# Designing a nanobody against the protease Prp

The target, bacterial ribosomal processing cysteine protease Prp: MVKVRVELSNDVIKITLEGHAGYSRKGEDVVCAGISGVMQFLGIYFFNIANIGNDFIFRRGYGYIEIPYSEENEKLIEAFLEYVNMVGKSYPGTLDVAVELRKI

The starting binder, a 118-residue nanobody: QVQLVESGGGLVRPGGSLRLSCAASGSGFWLMDQGWYRQAPGKQRELVARITTDGGTNYADSVKGRFTISRDNAKNAVYLQMNSLKPEDTAVYYCNAIHPFRRGKEYWGQGTQVTVSS

Folding the sequences together gives this model.
Amino acid sequence: MVKVRVELSNDVIKITLEGHAGYSRKGEDVVCAGISGVMQFLGIYFFNIANIGNDFIFRRGYGYIEIPYSEENEKLIEAFLEYVNMVGKSYPGTLDVAVELRKI
Amino acid sequence: QVQLVESGGGLVRPGGSLRLSCAASGSGFWLMDQGWYRQAPGKQRELVARITTDGGTNYADSVKGRFTISRDNAKNAVYLQMNSLKPEDTAVYYCNAIHPFRRGKEYWGQGTQVTVSS
């Protein structure tokens, strides 16, 4: 099971990716590779190119990115979530996605 | 943007059941928190039930055990099953959704009337 959690607040956007370790299910390898790849792409953009990211951690079974809130950054994260949704439809039962707004 | 349309309201006798439906058009429904609110004449709009993106639910005390919220992302819909209806459940019922983007933009339906009377 690949777990994707996105948390939005007035100040920051946080993305947590937790991969399933050990046992491979149908499509989980593809799902994990795809989402991890996009997560790393976002990390390169925010920390190496744009230099606006707050925190980036990426290791086996775990990824985390924290970026400042902005309308532009929100659009990128929305696009990420649409990709995650598309992958989840193609490989049912491989993803657990939660999106939380901490301040309304 | 998102538009919400409620259906399934009507007149029912006490003890009866109704199933409300809320159909969403537009993108992003699957990632929204969704809920049902109601407003009786002369009263403030109040929460009835909410369901989160991960399926967690929350109900008003007055409806616990009688009402059930559920969602169907494939159909872009949220439902409220109302059982054991009482006259005090009479109200206009509104569908609500909160998009996590744009600082939690809220969407509301136009409402559907539920009337419980003998």

Numbering runs sequentially along each chain, not by an antibody scheme. The site on Prp combines helix residues E74, E78, L81, E82 and N85, strand residues L8, V97, V99 and L101, and loop residues N10 and Y69.

Every structure and outcome here is a computed prediction, not an experimental measurement. Each candidate is compared with the parent sequence, the best design so far. The first parent is the starting nanobody, which the model cannot place reliably on Prp.

## S27R/D33T/Q34M/T53S

S27R/D33T/Q34M/T53S appears beneficial to predicted binding, and becomes the parent sequence. These mutations lie in CDR1, apart from T53S in CDR2. None makes a lasting contact, so the contacts do not explain the gain.

There is now a pose to read, however. Binder W30 lies against target L81, N85 and V97 and hydrogen-bonds to target E82. Binder L31 and P100 cover target V99. In CDR3, F101 nestles among target L8, E74, I77, E78 and L81, while R102 forms a salt bridge with target E78.

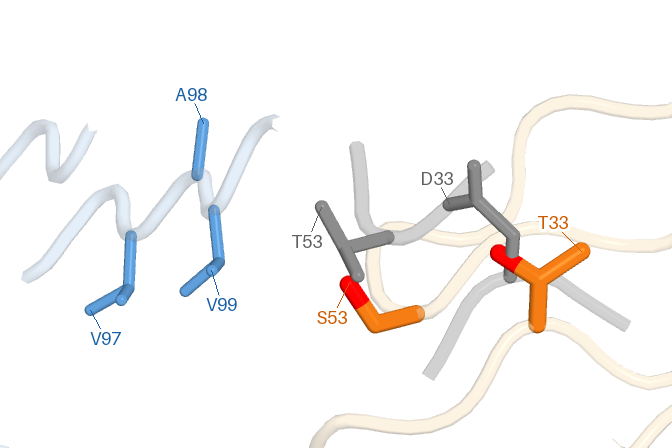
T53S and D33T near target V97, A98 and V99, with old side chains gray, new ones orange and target residues blue. These views use one predicted model apiece and draw its polar contacts as dashes; the description keeps to bonds found in a majority of the models.

## G28K/D54M

As long as G28K/D54M is included, the binder is predicted to fall far short of the parent sequence. Binder G28 in CDR1 only grazes target E82, as D54 in CDR2 does target V97, yet the candidate has no dependable pose. Such light contacts explain little, though losing glycine's flexibility might disturb the loop.

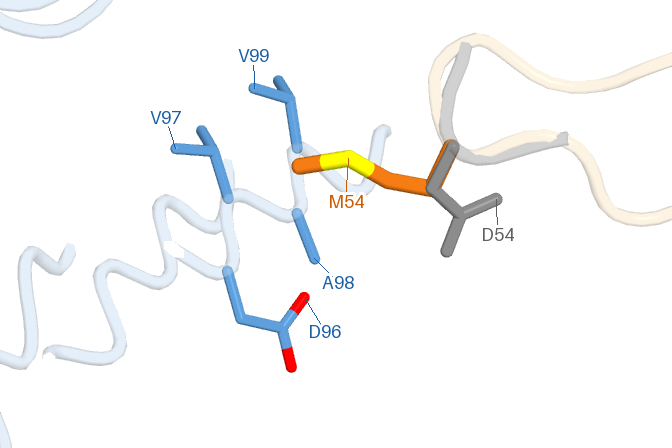
D54M laid onto the parent's pose, near target D96, V97 and V99.

## L31G/P100T/F101Y/R102K

With L31G/P100T/F101Y/R102K, the binder grips the modelled target far worse, and its placement becomes uncertain. Both binder residues covering target V99 change, position 101 brings a hydroxyl to a partly nonpolar patch, and lysine replaces the arginine paired with target E78. Any of these could be responsible.

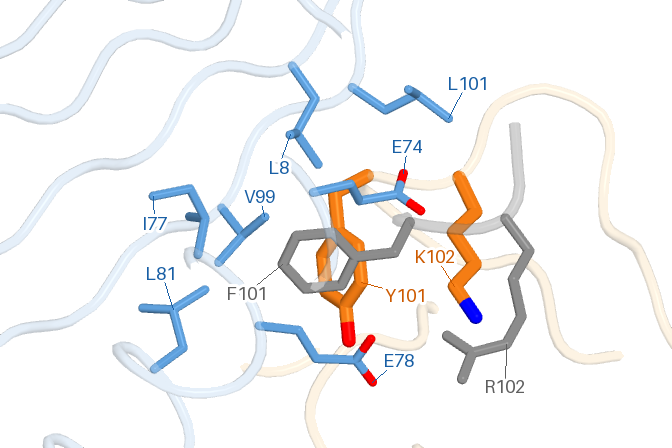
F101Y and R102K laid onto the parent's pose, near target L8, E74, E78 and L81.

## P100L/F101Q/G104Y/E106S

P100L/F101Q/G104Y/E106S appears severely detrimental to predicted binding, leaving no reliable pose. Binder G104 only brushes target L101 and K103, and binder E106 has no persistent partner. Likelier causes are the loss of the rigid proline over target V99 and the arrival of polar glutamine beside target L8 and L81.

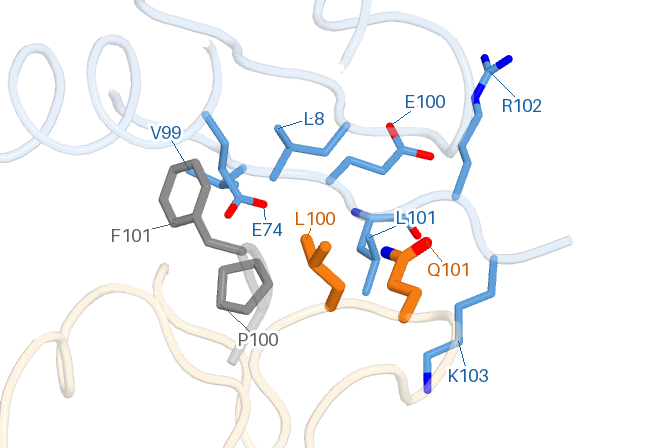
F101Q and P100L laid onto the parent's pose, near target L8, E74 and V99.

## L31Y/D54H/P100M/R103F

As long as L31Y/D54H/P100M/R103F is included, the binder is expected to underperform the parent badly. No convincing pose emerges. Binder D54 and R103 make only glancing contacts in the parent, whereas L31 and P100 rest on target V99. Their larger replacements may not fit there, even though both offer hydrophobic surface.

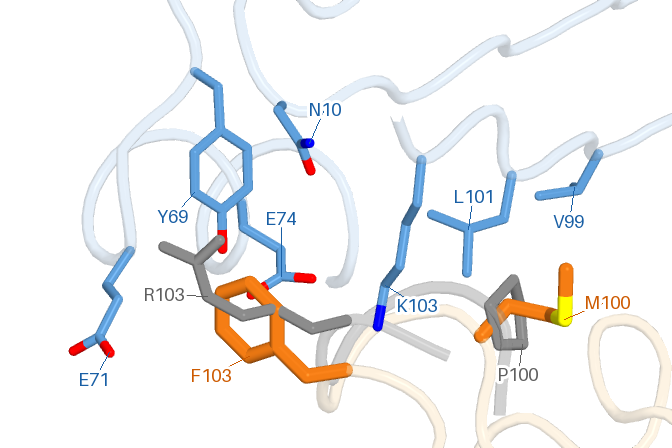
R103F and P100M near target N10, Y69 and V99.

## H99R/F101S

With H99R/F101S, the predicted grip is much poorer, and the model cannot settle on a pose. Binder H99 only skims target E78, where an arginine could in principle find an opposite charge. Small, polar serine, however, probably cannot replace the phenyl ring against target L8, I77 and L81.

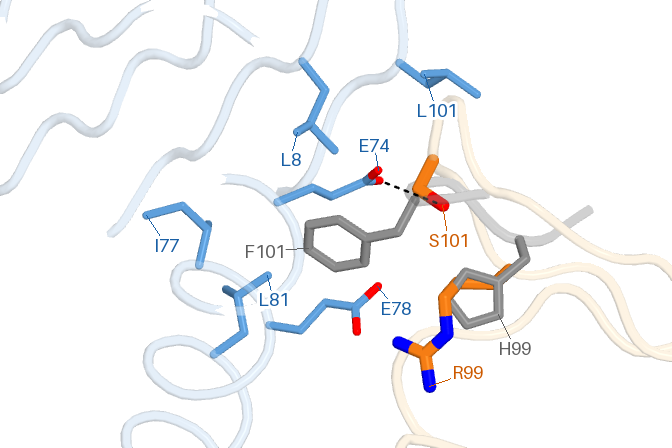
F101S and H99R near target L8, E78 and L81.

## G28D/L31F/F101G/R102S

G28D/L31F/F101G/R102S looks highly detrimental in the prediction, and the pose is lost. The binder gives up its entire side chain at 101 and the charge that pairs with target E78. It also adds an acid near target E82 and bulk over target V99, so several explanations compete.

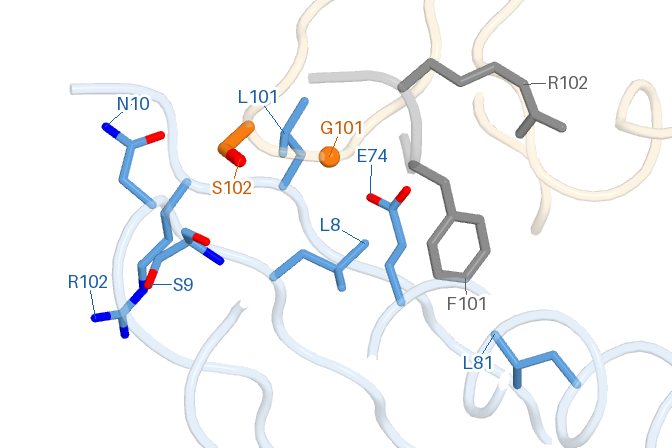
F101G and R102S laid onto the parent's pose, near target L8, E74 and L81.

## L31H/F101I

Carrying L31H/F101I, the binder is predicted to trail the parent by a wide margin, with no trustworthy placement. Histidine is more polar than the leucine covering target V99. Isoleucine keeps binder position 101 hydrophobic, but branches close to the backbone and may sit poorly against target L8 and L81.

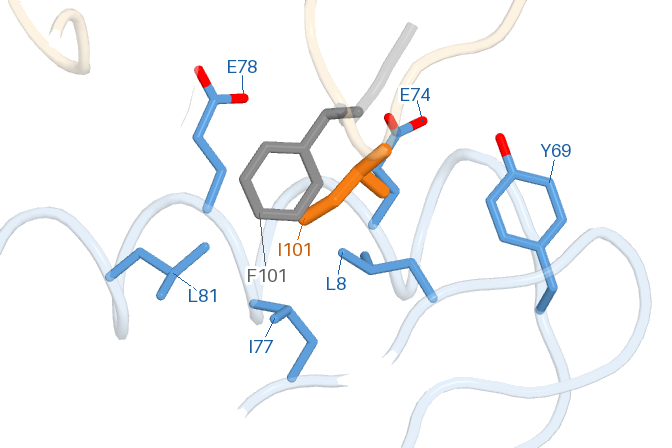
F101I near target L8, I77, E78 and L81.

## W30L/P100Y

With W30L/P100Y, the binder holds the modelled target far less well and lacks a settled pose. Leucine has neither tryptophan's broad face for target L81, N85 and V97 nor a side-chain donor for target E82. Tyrosine simultaneously replaces the compact proline on target V99, so the two effects cannot be separated.

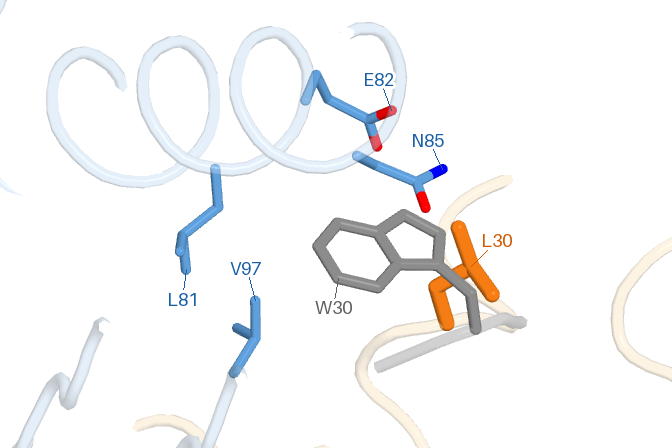
W30L laid onto the parent's pose, near target L81, E82, N85 and V97.

## H99T/F101L

H99T/F101L appears strongly beneficial to predicted binding, and this candidate becomes the parent sequence. Binder T99 gives up histidine's faint contact with target E78. Leucine at binder position 101 still meets target L8, E74 and E78, but no longer I77 or L81.

The new contacts arise elsewhere: binder R27 forms a salt bridge with target E78, and binder R103 hydrogen-bonds to target N10. The smaller side chains may let the loops settle so that these arginines reach their partners, although neither mutation is tested alone.

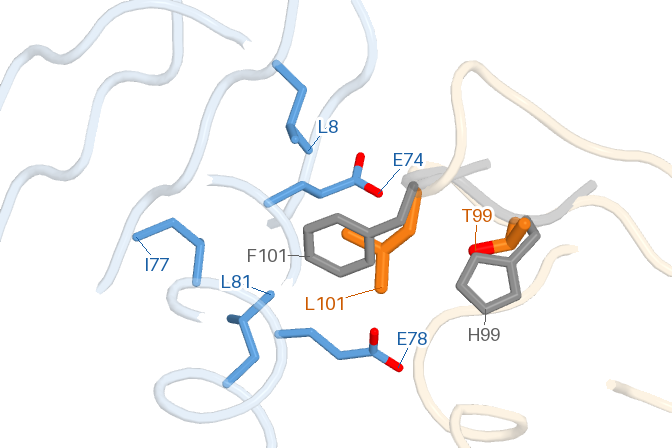
F101L and H99T near target L8, E74, E78 and L81.

## R27K/R102Y

As long as R27K/R102Y is included, the binder is expected to lag far behind the new parent, and its pose is unresolved. Both replaced arginines form salt bridges with target E78. Tyrosine has no charge, and lysine keeps the charge without arginine's broad hydrogen-bonding group, which may leave that glutamate poorly engaged.

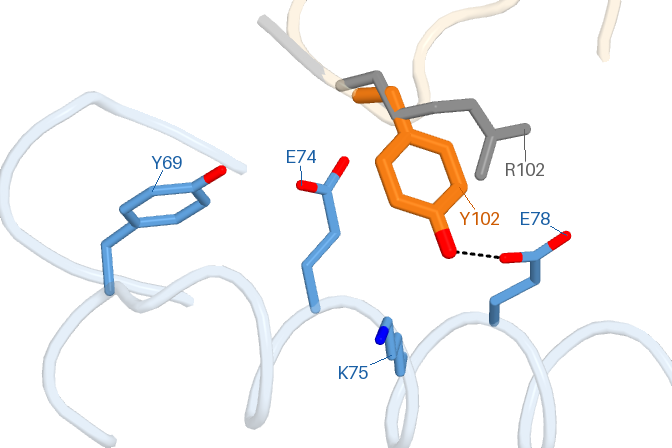
R102Y near target Y69, E74 and E78.

## R102H/R103F

With R102H/R103F, the modelled grip is worse. Binder H102 keeps the backbone hydrogen bond to target E74 and adds further bonding to it, but the salt bridge to target E78 goes. Binder F103 lies against target N10 and Y69 without arginine's hydrogen bond to N10, and binder L101 leaves target L8. The new contacts seem not to repay these losses.

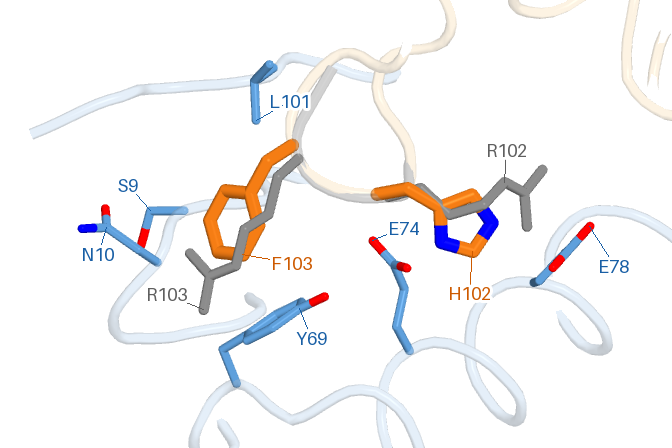
R103F and R102H near target N10, Y69, E74 and E78.

## L101I/R103K

L101I/R103K appears very detrimental to predicted binding. Binder I101 still reaches target L8 and E78 but loses E74, while binder K103 stays against target Y69 without bonding to N10. Both mutations conserve chemical class, which suggests that exact shape and hydrogen-bond geometry matter here.

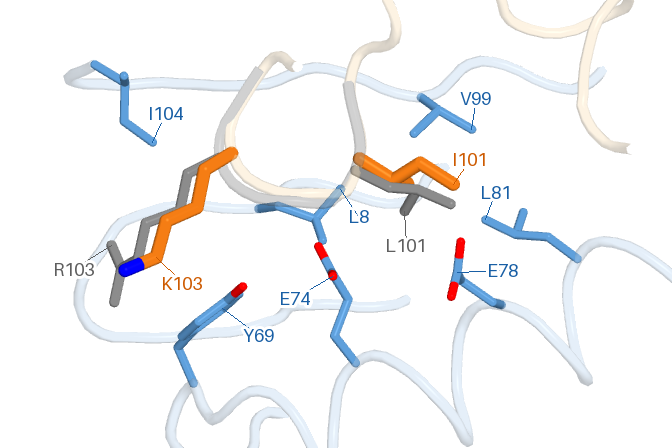
L101I and R103K near target L8, Y69, E74 and E78.

## R27L/P100Y

With R27L/P100Y included, the binder is predicted to underperform the parent heavily, and cannot be placed with confidence. Leucine cannot form the CDR1 salt bridge to target E78. Tyrosine again displaces the proline on target V99, perhaps crowding the strand or reshaping CDR3.

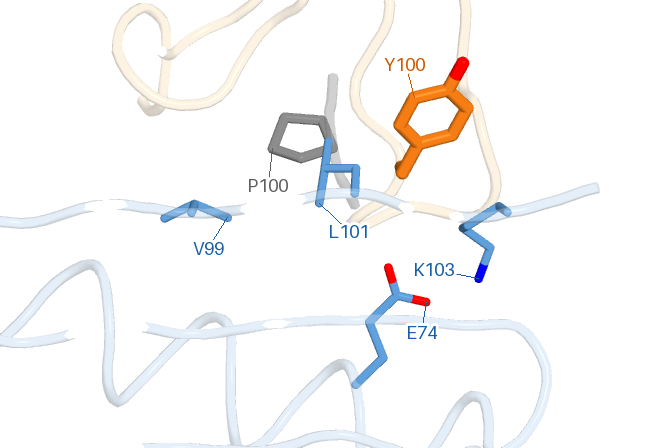
P100Y near target E74, V99 and L101.

## L101N/R103Q

With L101N/R103Q, the binder's computed hold is far weaker and no clear pose survives. Asparagine is near leucine in size but polar, and so probably a poor partner for target L8. Glutamine can hydrogen-bond, yet may lack the reach that lets binder R103 engage target N10 and Y69.

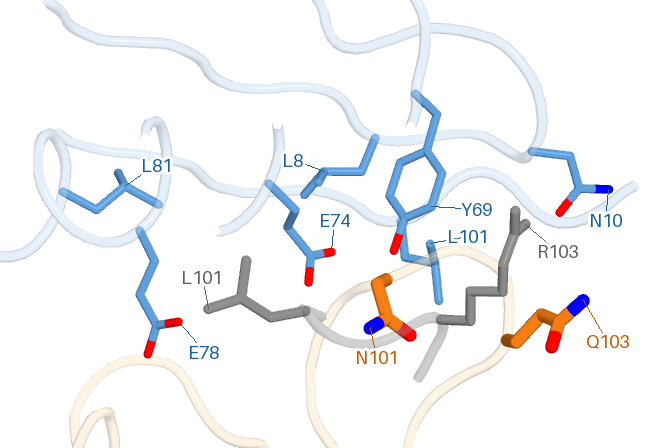
L101N and R103Q laid onto the parent's pose, near target L8, N10 and Y69.

## L31S/R102I

L31S/R102I looks sharply detrimental to predicted binding, leaving the binder's position in doubt. Serine withdraws hydrophobic cover from target V99, while isoleucine puts an uncharged side chain beside target E74 and E78. Each is a plausible mismatch with its patch of the surface.

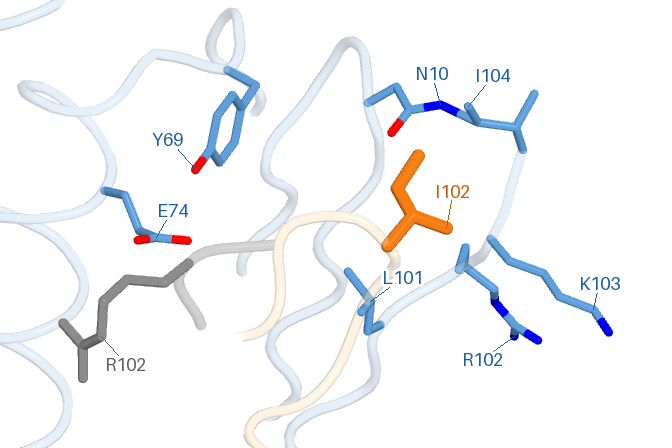
R102I laid onto the parent's pose, near target Y69 and E74.

## W30E/R102E

As long as W30E/R102E is included, the binder is expected to fare far worse than the parent. Binder E30 merely brushes target N85, losing tryptophan's packing and its hydrogen bond to target E82. Binder E102 retains only the backbone bond to target E74, and binder L101 slips off target L8. The new acids are probably also repelled by this glutamate-rich helix.

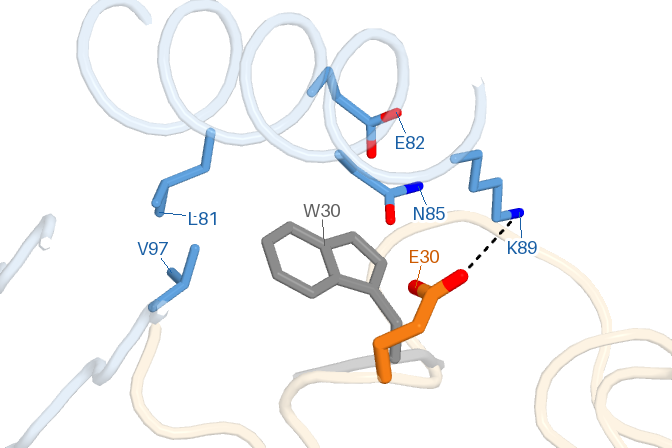
W30E near target L81, E82, N85 and V97.

## T99H/R102G

With T99H/R102G, the predicted grip is much worse. Binder position 99 makes no lasting contact as either residue. Binder G102 preserves the backbone hydrogen bond to target E74 but cannot bridge to E78. Glycine may also loosen CDR3, and the restored histidine may undo part of the earlier gain.

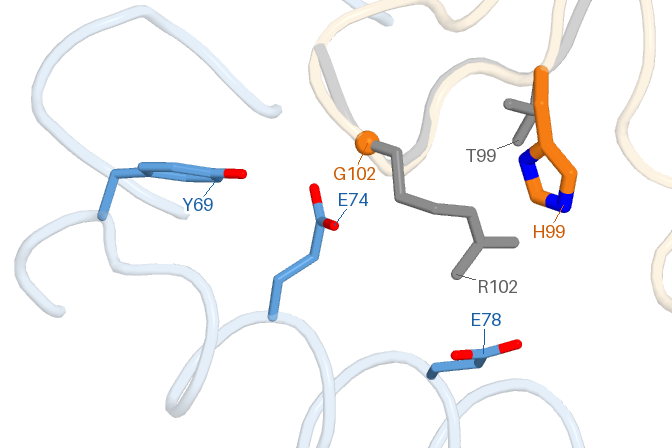
R102G and T99H near target Y69, E74 and E78.

## R27M/R102S

R27M/R102S appears detrimental to predicted binding. Neither binder position now forms a salt bridge with target E78: M27 rests against target E82 instead, and S102 keeps just the backbone bond to target E74. Binder L101 also loses target L8. The setback is milder than with T99H/R102G, so lost salt bridges alone do not explain the size of these effects.

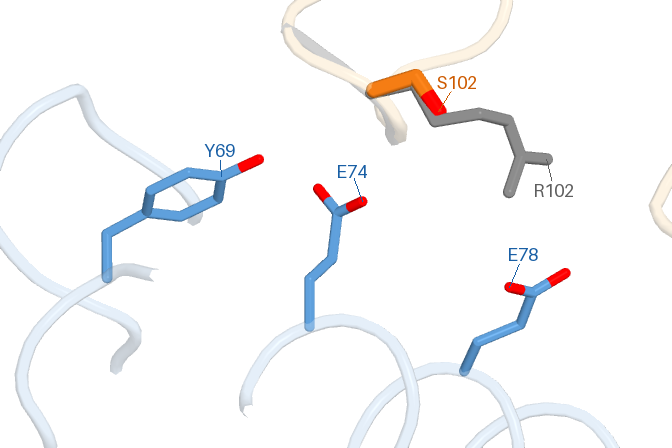
R102S near target Y69, E74 and E78.

## The resulting design

The best design overall combines S27R/D33T/Q34M/T53S with H99T/F101L. It is predicted to bind far better than the starting nanobody, though the model is only moderately confident of its interface.

Its sequence: QVQLVESGGGLVRPGGSLRLSCAASGRGFWLMTMGWYRQAPGKQRELVARITSDGGTNYADSVKGRFTISRDNAKNAVYLQMNSLKPEDTAVYYCNAITPLRRGKEYWGQGTQVTVSS

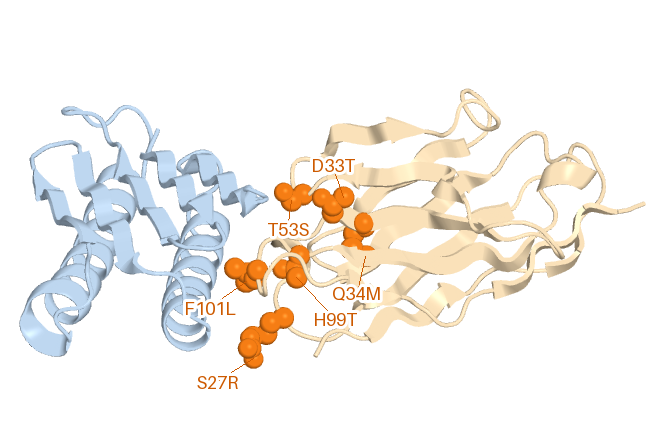
The whole final complex, with the target pale blue, the binder pale orange and side chains that differ from the start as orange spheres.

## What Prp wants from a binder

The predictions favor hydrophobic packing flanked by arginines. In CDR1, they favor tryptophan at 30, broad enough to cover target L81, N85 and V97 and able to hydrogen-bond to target E82. Binder L31 and P100 supply nonpolar cover for target V99, and every candidate that changes either fares far worse.

At binder position 101, the favored residue is leucine, facing target L8, E74 and E78, with threonine at 99. Phenylalanine supports a pose, but candidates with isoleucine, glycine or polar residues at 101 all fall well behind.

Arginine is favored at binder positions 27 and 102, for salt bridges to target E78, and at 103, to hydrogen-bond with target N10 and lie against Y69. Position 102 also makes a backbone bond to target E74, which several other residues preserve without matching arginine's result.

The predictions argue against acids facing the target's acidic helix, against bulkier or more polar residues over target V99, and against assuming that lysine can stand in for arginine. Because every candidate carries several mutations, these preferences are inferences from combinations.